Engineer: The target is 3-dehydroquinate dehydratase: MLGYVTGLGRGEVDSVMREVAQRLRAEGLPLAGAVQHNIETGPSTKCHMDLEVLSGTDVVRISQDLGALSRGCRLDPQGLERVVGLVSAGLDKGAALLLVNKFGKQELDGRGFRPVIAEALGAGVPVLVAVNQSNLEGFLAFAEELAEPLPTDVEAVTDWCRARIGEAAAA

The starting nanobody, numbered sequentially along its chain, is: QWQLVESGGGLVQAGGSLRLSCTASGFTFSDYTFGWYRQTAGNEREWVAFISYKGAAFYADSVKGRFTISRDNAKNTVYLQMNSLKPEDTAVYYCAAFRWGRYWASWGQGTPVTVSS

Predicted starting complex, target first:
Amino acid sequence: MLGYVTGLGRGEVDSVMREVAQRLRAEGLPLAGAVQHNIETGPSTKCHMDLEVLSGTDVVRISQDLGALSRGCRLDPQGLERVVGLVSAGLDKGAALLLVNKFGKQELDGRGFRPVIAEALGAGVPVLVAVNQSNLEGFLAFAEELAEPLPTDVEAVTDWCRARIGEAAAA
Amino acid sequence: QWQLVESGGGLVQAGGSLRLSCTASGFTFSDYTFGWYRQTAGNEREWVAFISYKGAAFYADSVKGRFTISRDNAKNTVYLQMNSLKPEDTAVYYCAAFRWGRYWASWGQGTPVTVSS
Repeated sequence: MLGYVTGLGRGEVDSVMREVAQRLRAEGLPLAGAVQHNIETGPSTKCHMDLEVLSGTDVVRISQDLGALSRGCRLDPQGLERVVGLVSAGLDKGAALLLVNKFGKQELDGRGFRPVIAEALGAGVPVLVAVNQSNLEGFLAFAEELAEPLPTDVEAVTDWCRARIGEAAAA
Repeated sequence: QWQLVESGGGLVQAGGSLRLSCTASGFTFSDYTFGWYRQTAGNEREWVAFISYKGAAFYADSVKGRFTISRDNAKNTVYLQMNSLKPEDTAVYYCAAFRWGRYWASWGQGTPVTVSS
């Protein structure tokens, strides 16, 4: 069971994924995965990308700090791979759902969260993925007929997650 | 060891109500999530409702608004109140206890429910 959320605006999908994760955890449903926080430090300055690991308390910077002359956000592949290791360990401990914010260029190349998504699906763990519009075509090529589109709506996504979690527990 | 015993099933007319009970023994009840599932002959088991160890309750779309899951930790018992029953609700109903970790479940023997038109 694989569902995805995509959005048109910067940060829209990030907000939905964070709120869904917060609600599910507050309800006693343990999650594996990560949610993203983008922190813009001003116009024309660099932003920071942090991933919060849902199976614990870790927050890991996945953007590069290239000094005061840099602008924009650049991915730190080592930071991302550290998060992937933490997420995989959390999934191995057991989770009601894997929540990935987000499936991006690393995942299109077969790295990042892509192997963890495959592991969760093979173990019968429901997966919720955030995908920006720019990566949607590549994600759908990867997911093929497995992927179910979800509206960019906290209530609908949370209800989908609850239902898939209930169904997966039966298997 | 662990035991789950369902009760309260039976024959009821459409529009009627039944209350199922699931009594647990042999483990720490308050640490577990509980679910109700149902199965008709020749079909896969269908999820009906679950209630987390924190008491949050969730329902399949087919039963929302008609069924209520609850738990009484003092009595080690989970309930399913089934109202406005339909013939489509006819099935054997199972209680399950599980805890996300090593994805472990224990099942009861089931209690049959028949809803006549």

Analyst: Every structure and outcome here is predicted, and nothing rests on measured binding.

Engineer: The first trial is K54T in the binder's CDR2, where lysine lies against target E27 and G28. What happens?

Analyst: The edit is expected to reduce affinity, so it is dropped. T54 hydrogen-bonds to the E27 backbone but leaves G28, and binder W100 loses target A95. Those losses may outweigh the new bond.

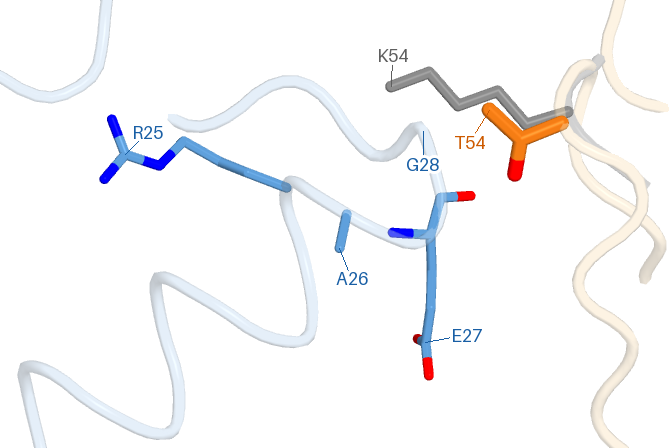
K54T beside target R25 to G28, with the old side chain gray, the new one orange and target residues blue. Dashes in these pictures mark polar contacts in a single prediction; some don't hold up in repeat predictions, and the text doesn't count them.

Engineer: What about W100R in CDR3? The tryptophan touches target L29, P30, A95, A96 and I165.

Analyst: Predicted binding diminishes sharply, and the nanobody has no reliable placement. A charged side chain probably suits this nonpolar patch poorly.

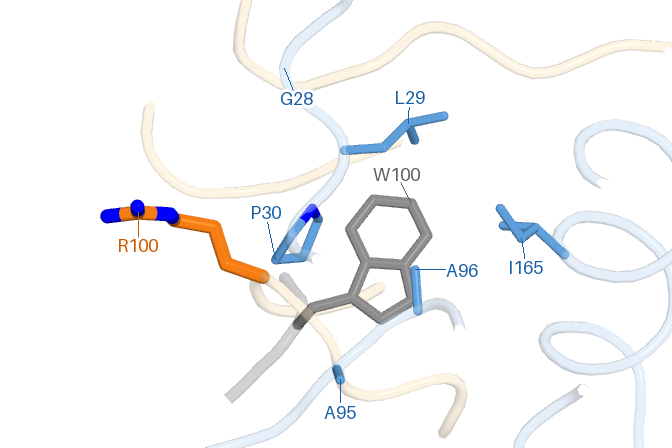
W100R with target L29, P30, A95, A96 and I165.

Engineer: And W100P, at the same patch?

Analyst: The modelled interface deteriorates severely, leaving the contacts uncertain. Proline likely cannot cover the surface that tryptophan spans, and it restricts the backbone. W100 stays.

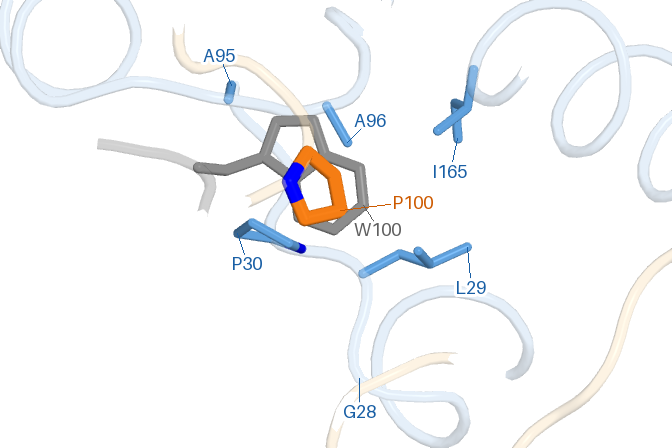
W100P with target L29, P30, A95, A96 and I165.

Engineer: Y53L comes with Y103F. Binder Y53 rests on target G28, while binder Y103 has no consistent partner.

Analyst: Together they are expected to reduce affinity greatly, and neither is kept. No dependable arrangement emerges. Losing a flat ring against glycine could matter, but so could losing the hydroxyl at 103.

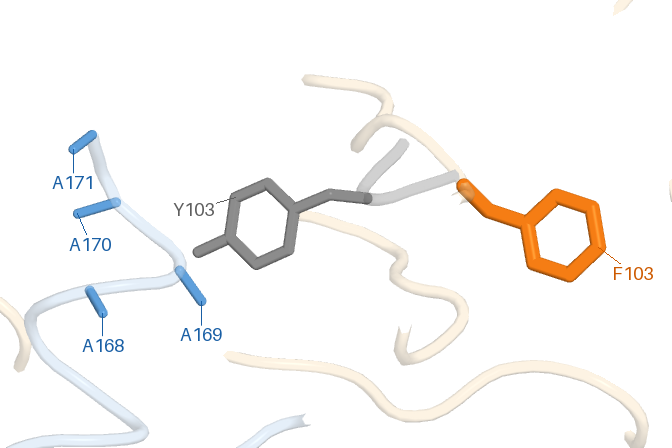
Y103F, overlaid on the parent pose, with target A168 to A171.

Engineer: How does F98R fare? That CDR3 phenylalanine touches target A169.

Analyst: It is predicted to boost binding and enters the parent sequence. R98 still touches A169, so the contacts don't explain the gain. Arginine may preserve the packing through its aliphatic stem while offering water a polar tip.

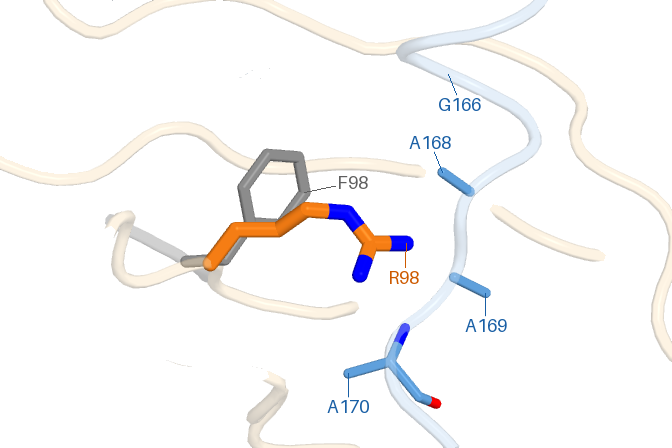
F98R near target G166, A168, A169 and A170.

Engineer: On that background, W100A removes the rings lying against target P30, A95, A96 and I165.

Analyst: Expected affinity falls steeply, so the tryptophan remains. The complex has no trustworthy geometry, presumably because a methyl group leaves most of the patch uncovered.

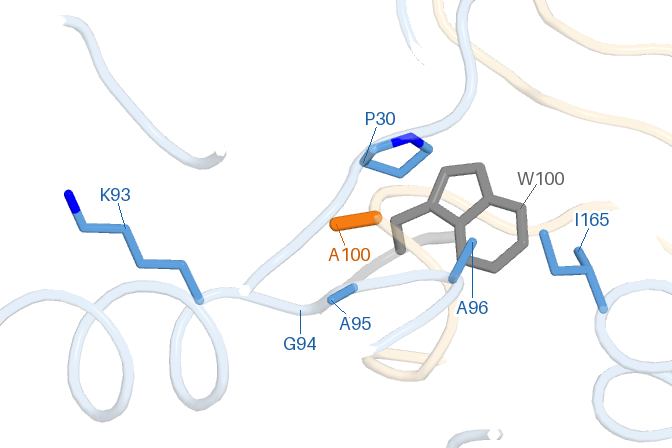
W100A with target P30, K93 to A96 and I165.

Engineer: What does W104K do? This CDR3 tryptophan makes no lasting contact with the target.

Analyst: The modelled interface improves, and the edit is carried forward. K104 only grazes target A171, while binder R98 loses target A169. Contacts offer little explanation, though lysine may suit an exposed position better than a large aromatic does.

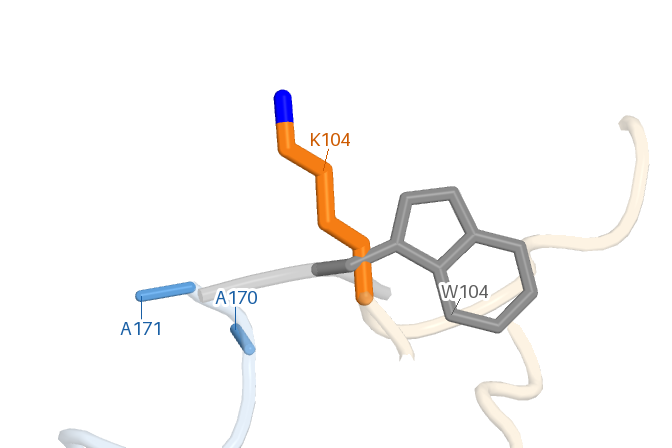
W104K near target A170 and A171.

Engineer: S52G removes a CDR2 serine that hydrogen-bonds to the backbone of target E27.

Analyst: That is predicted to diminish binding greatly, and S52 stays. The binder's position becomes uncertain. Glycine lacks the hydroxyl, which probably anchors this loop to the target.

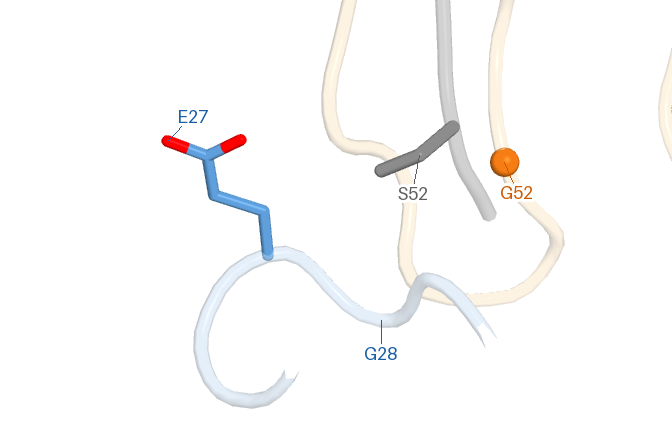
S52G beside target E27 and G28.

Engineer: What about F50L with Y103R? In CDR2, F50 sits against target L29, I165 and G166, while Y103 in CDR3 still lacks a regular contact.

Analyst: The pair is expected to enhance affinity substantially, and both join the parent sequence. L50 lightly brushes those same residues and target A169, and R103 finds no stable partner. Leucine might relieve crowding, or arginine might suit an exposed site, but this trial cannot separate them.

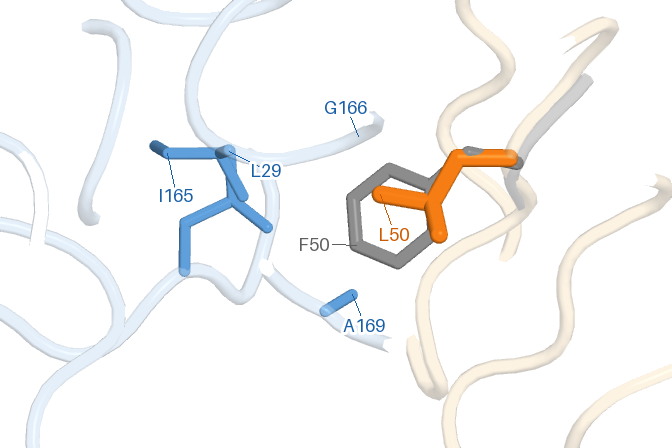
F50L with target L29, I165, G166 and A169.

Engineer: R103Q then replaces that unpartnered arginine with glutamine.

Analyst: Predicted binding is essentially unchanged, so R103 remains. Q103 just skims target A171. The positive charge seems dispensable here.

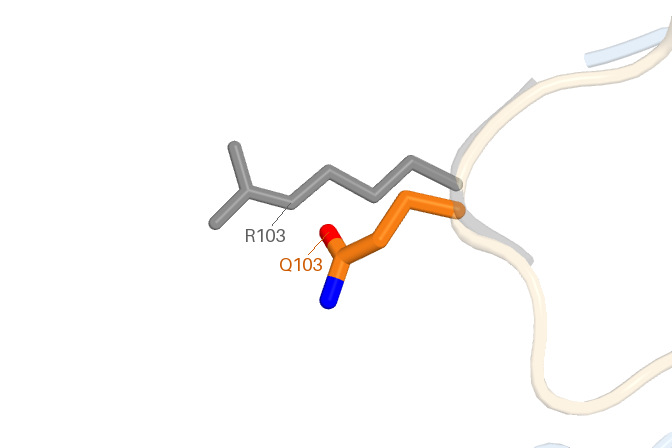
R103Q, with no target residue close enough to draw.

Engineer: L50F is combined with K54R. Binder L50 brushes target L29, I165, G166 and A169, and binder K54 meets target E27 and G28.

Analyst: The modelled interface deteriorates markedly, and the parent sequence stands. F50 presses against L29, I165 and G166 again. R54 keeps the lysine's contacts and adds hydrogen bonds to the backbone of target R25 and A26. Both paired trials fit a preference for leucine at 50, although neither isolates it.

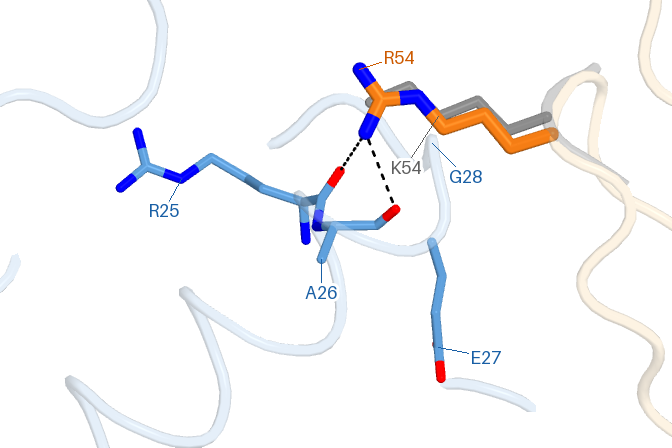
K54R beside target R25 to G28.

Engineer: And W100V? The tryptophan now spans target L29, P30, G94, A95, A96, I165 and A169.

Analyst: A large reduction in affinity is expected, so the edit is set aside. V100 holds no persistent contact. Binder Y37 picks up target A169, and binder R103 hydrogen-bonds to the backbone of target L91. Meanwhile binder R98 loses a hydrogen bond to the target's A171 backbone, and binder A105 leaves target A170. Being nonpolar is apparently not enough without tryptophan's breadth.

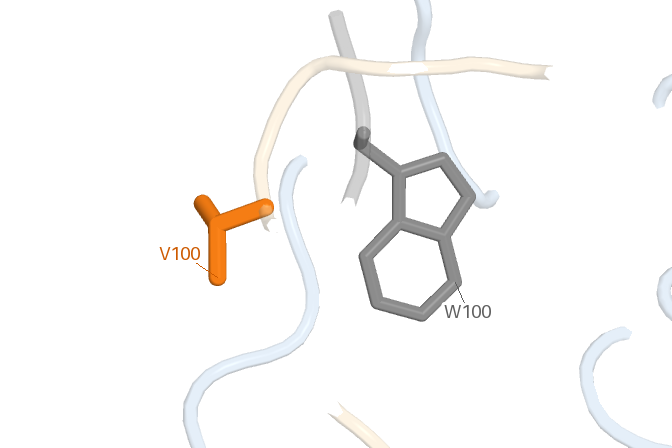
W100V, with the parent binder overlaid on the new pose and no target residue close enough to draw.

Engineer: K54L puts leucine where the lysine touches target E27 and G28.

Analyst: Expected affinity holds about level, and K54 is retained. Leucine keeps both contacts, suggesting that aliphatic reach matters more than charge. That also fits the shorter threonine losing G28.

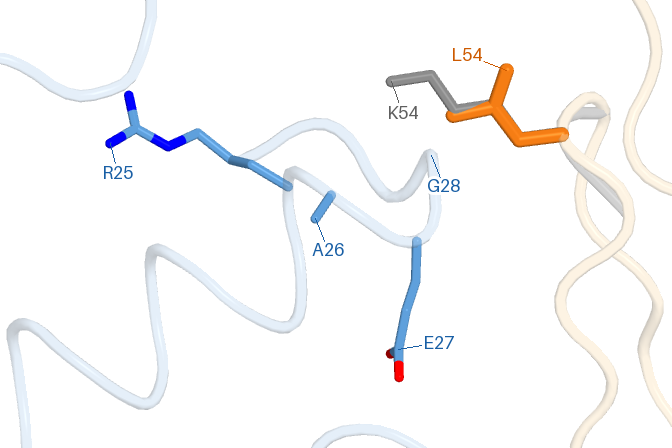
K54L beside target R25 to G28.

Engineer: What of Y53F, where the binder's tyrosine lies on target G28?

Analyst: The modelled interface is about as good as before, so Y53 stays. Phenylalanine also rests on G28, implying that the ring makes the contact and the hydroxyl adds little.

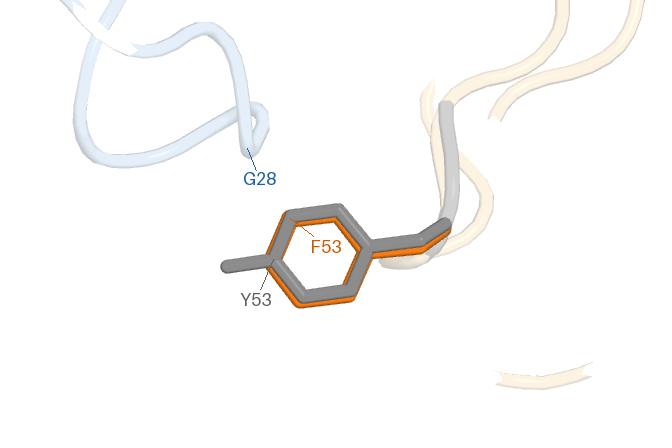
Y53F against target G28.

Engineer: S52D swaps in aspartate for the serine bonded to the target's E27 backbone.

Analyst: Binding is predicted to diminish drastically, and the edit is discarded. No clear binding geometry remains. Like glycine, aspartate lacks serine's hydroxyl donor, and its charge may also repel E27.

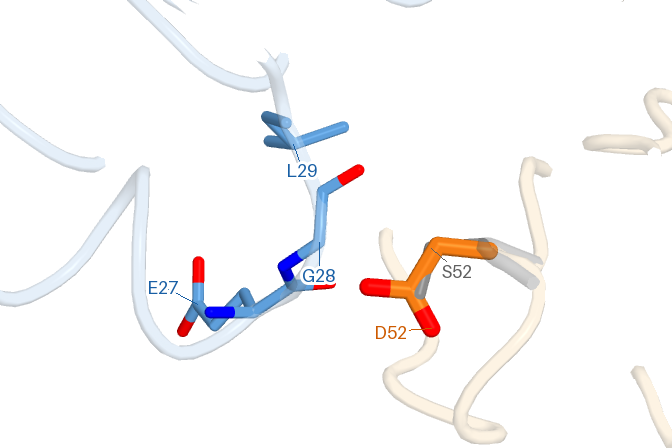
S52D, overlaid on the parent pose, with target E27, G28 and L29.

Engineer: How about A56L with F58L in CDR2? A56 touches target E27, and F58 contacts target E27, L29 and R162.

Analyst: These edits are expected to reduce affinity heavily, so neither is adopted. The contacts cannot be assigned reliably. Crowding at 56 or loss of the ring at 58 could be responsible.

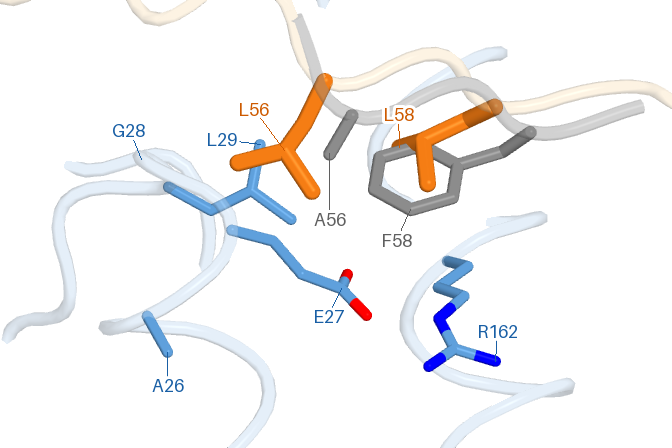
A56L and F58L with target A26 to L29 and R162.

Engineer: Which design ranks highest overall?

Analyst: The one carrying F50L, F98R, Y103R and W104K, with a confidently modelled interface and far better predicted binding than the start: QWQLVESGGGLVQAGGSLRLSCTASGFTFSDYTFGWYRQTAGNEREWVALISYKGAAFYADSVKGRFTISRDNAKNTVYLQMNSLKPEDTAVYYCAARRWGRRKASWGQGTPVTVSS

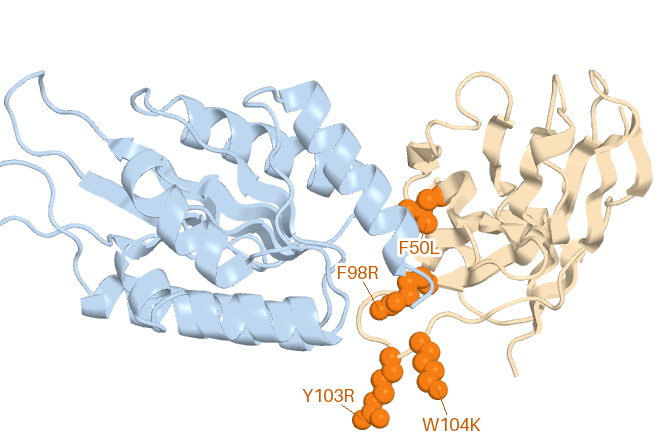
The whole final complex, with the target pale blue, the binder pale orange and side chains that differ from the start as orange spheres.

Engineer: What does this target want from a binder?

Analyst: The predictions favor broad nonpolar coverage combined with hydrogen bonds to the target's backbone. The clearest preferences are binder W100, spread across the patch around target L29, P30, A95, A96 and I165, and binder S52, bonded to target E27. Beside target E27 and G28, tyrosine or phenylalanine serves at binder position 53, and lysine or leucine at 54. Binder A56 and F58 are favored over a pair of leucines.

Along target A163 to A170, the framework's Y37, W47 and W107 and CDR3's A105 supply contacts, with Y37 hydrogen-bonding to the backbone of target G166, though no trial varies them. In the binder, the predictions also prefer R98 and K104 to the starting aromatics, and L50 together with a polar residue at 103.

They argue against small or charged replacements for W100, glycine or aspartate at 52, threonine at 54, and the pairs Y53L with Y103F and L50F with K54R. Extra hydrogen bonds alone do not guarantee better predicted binding.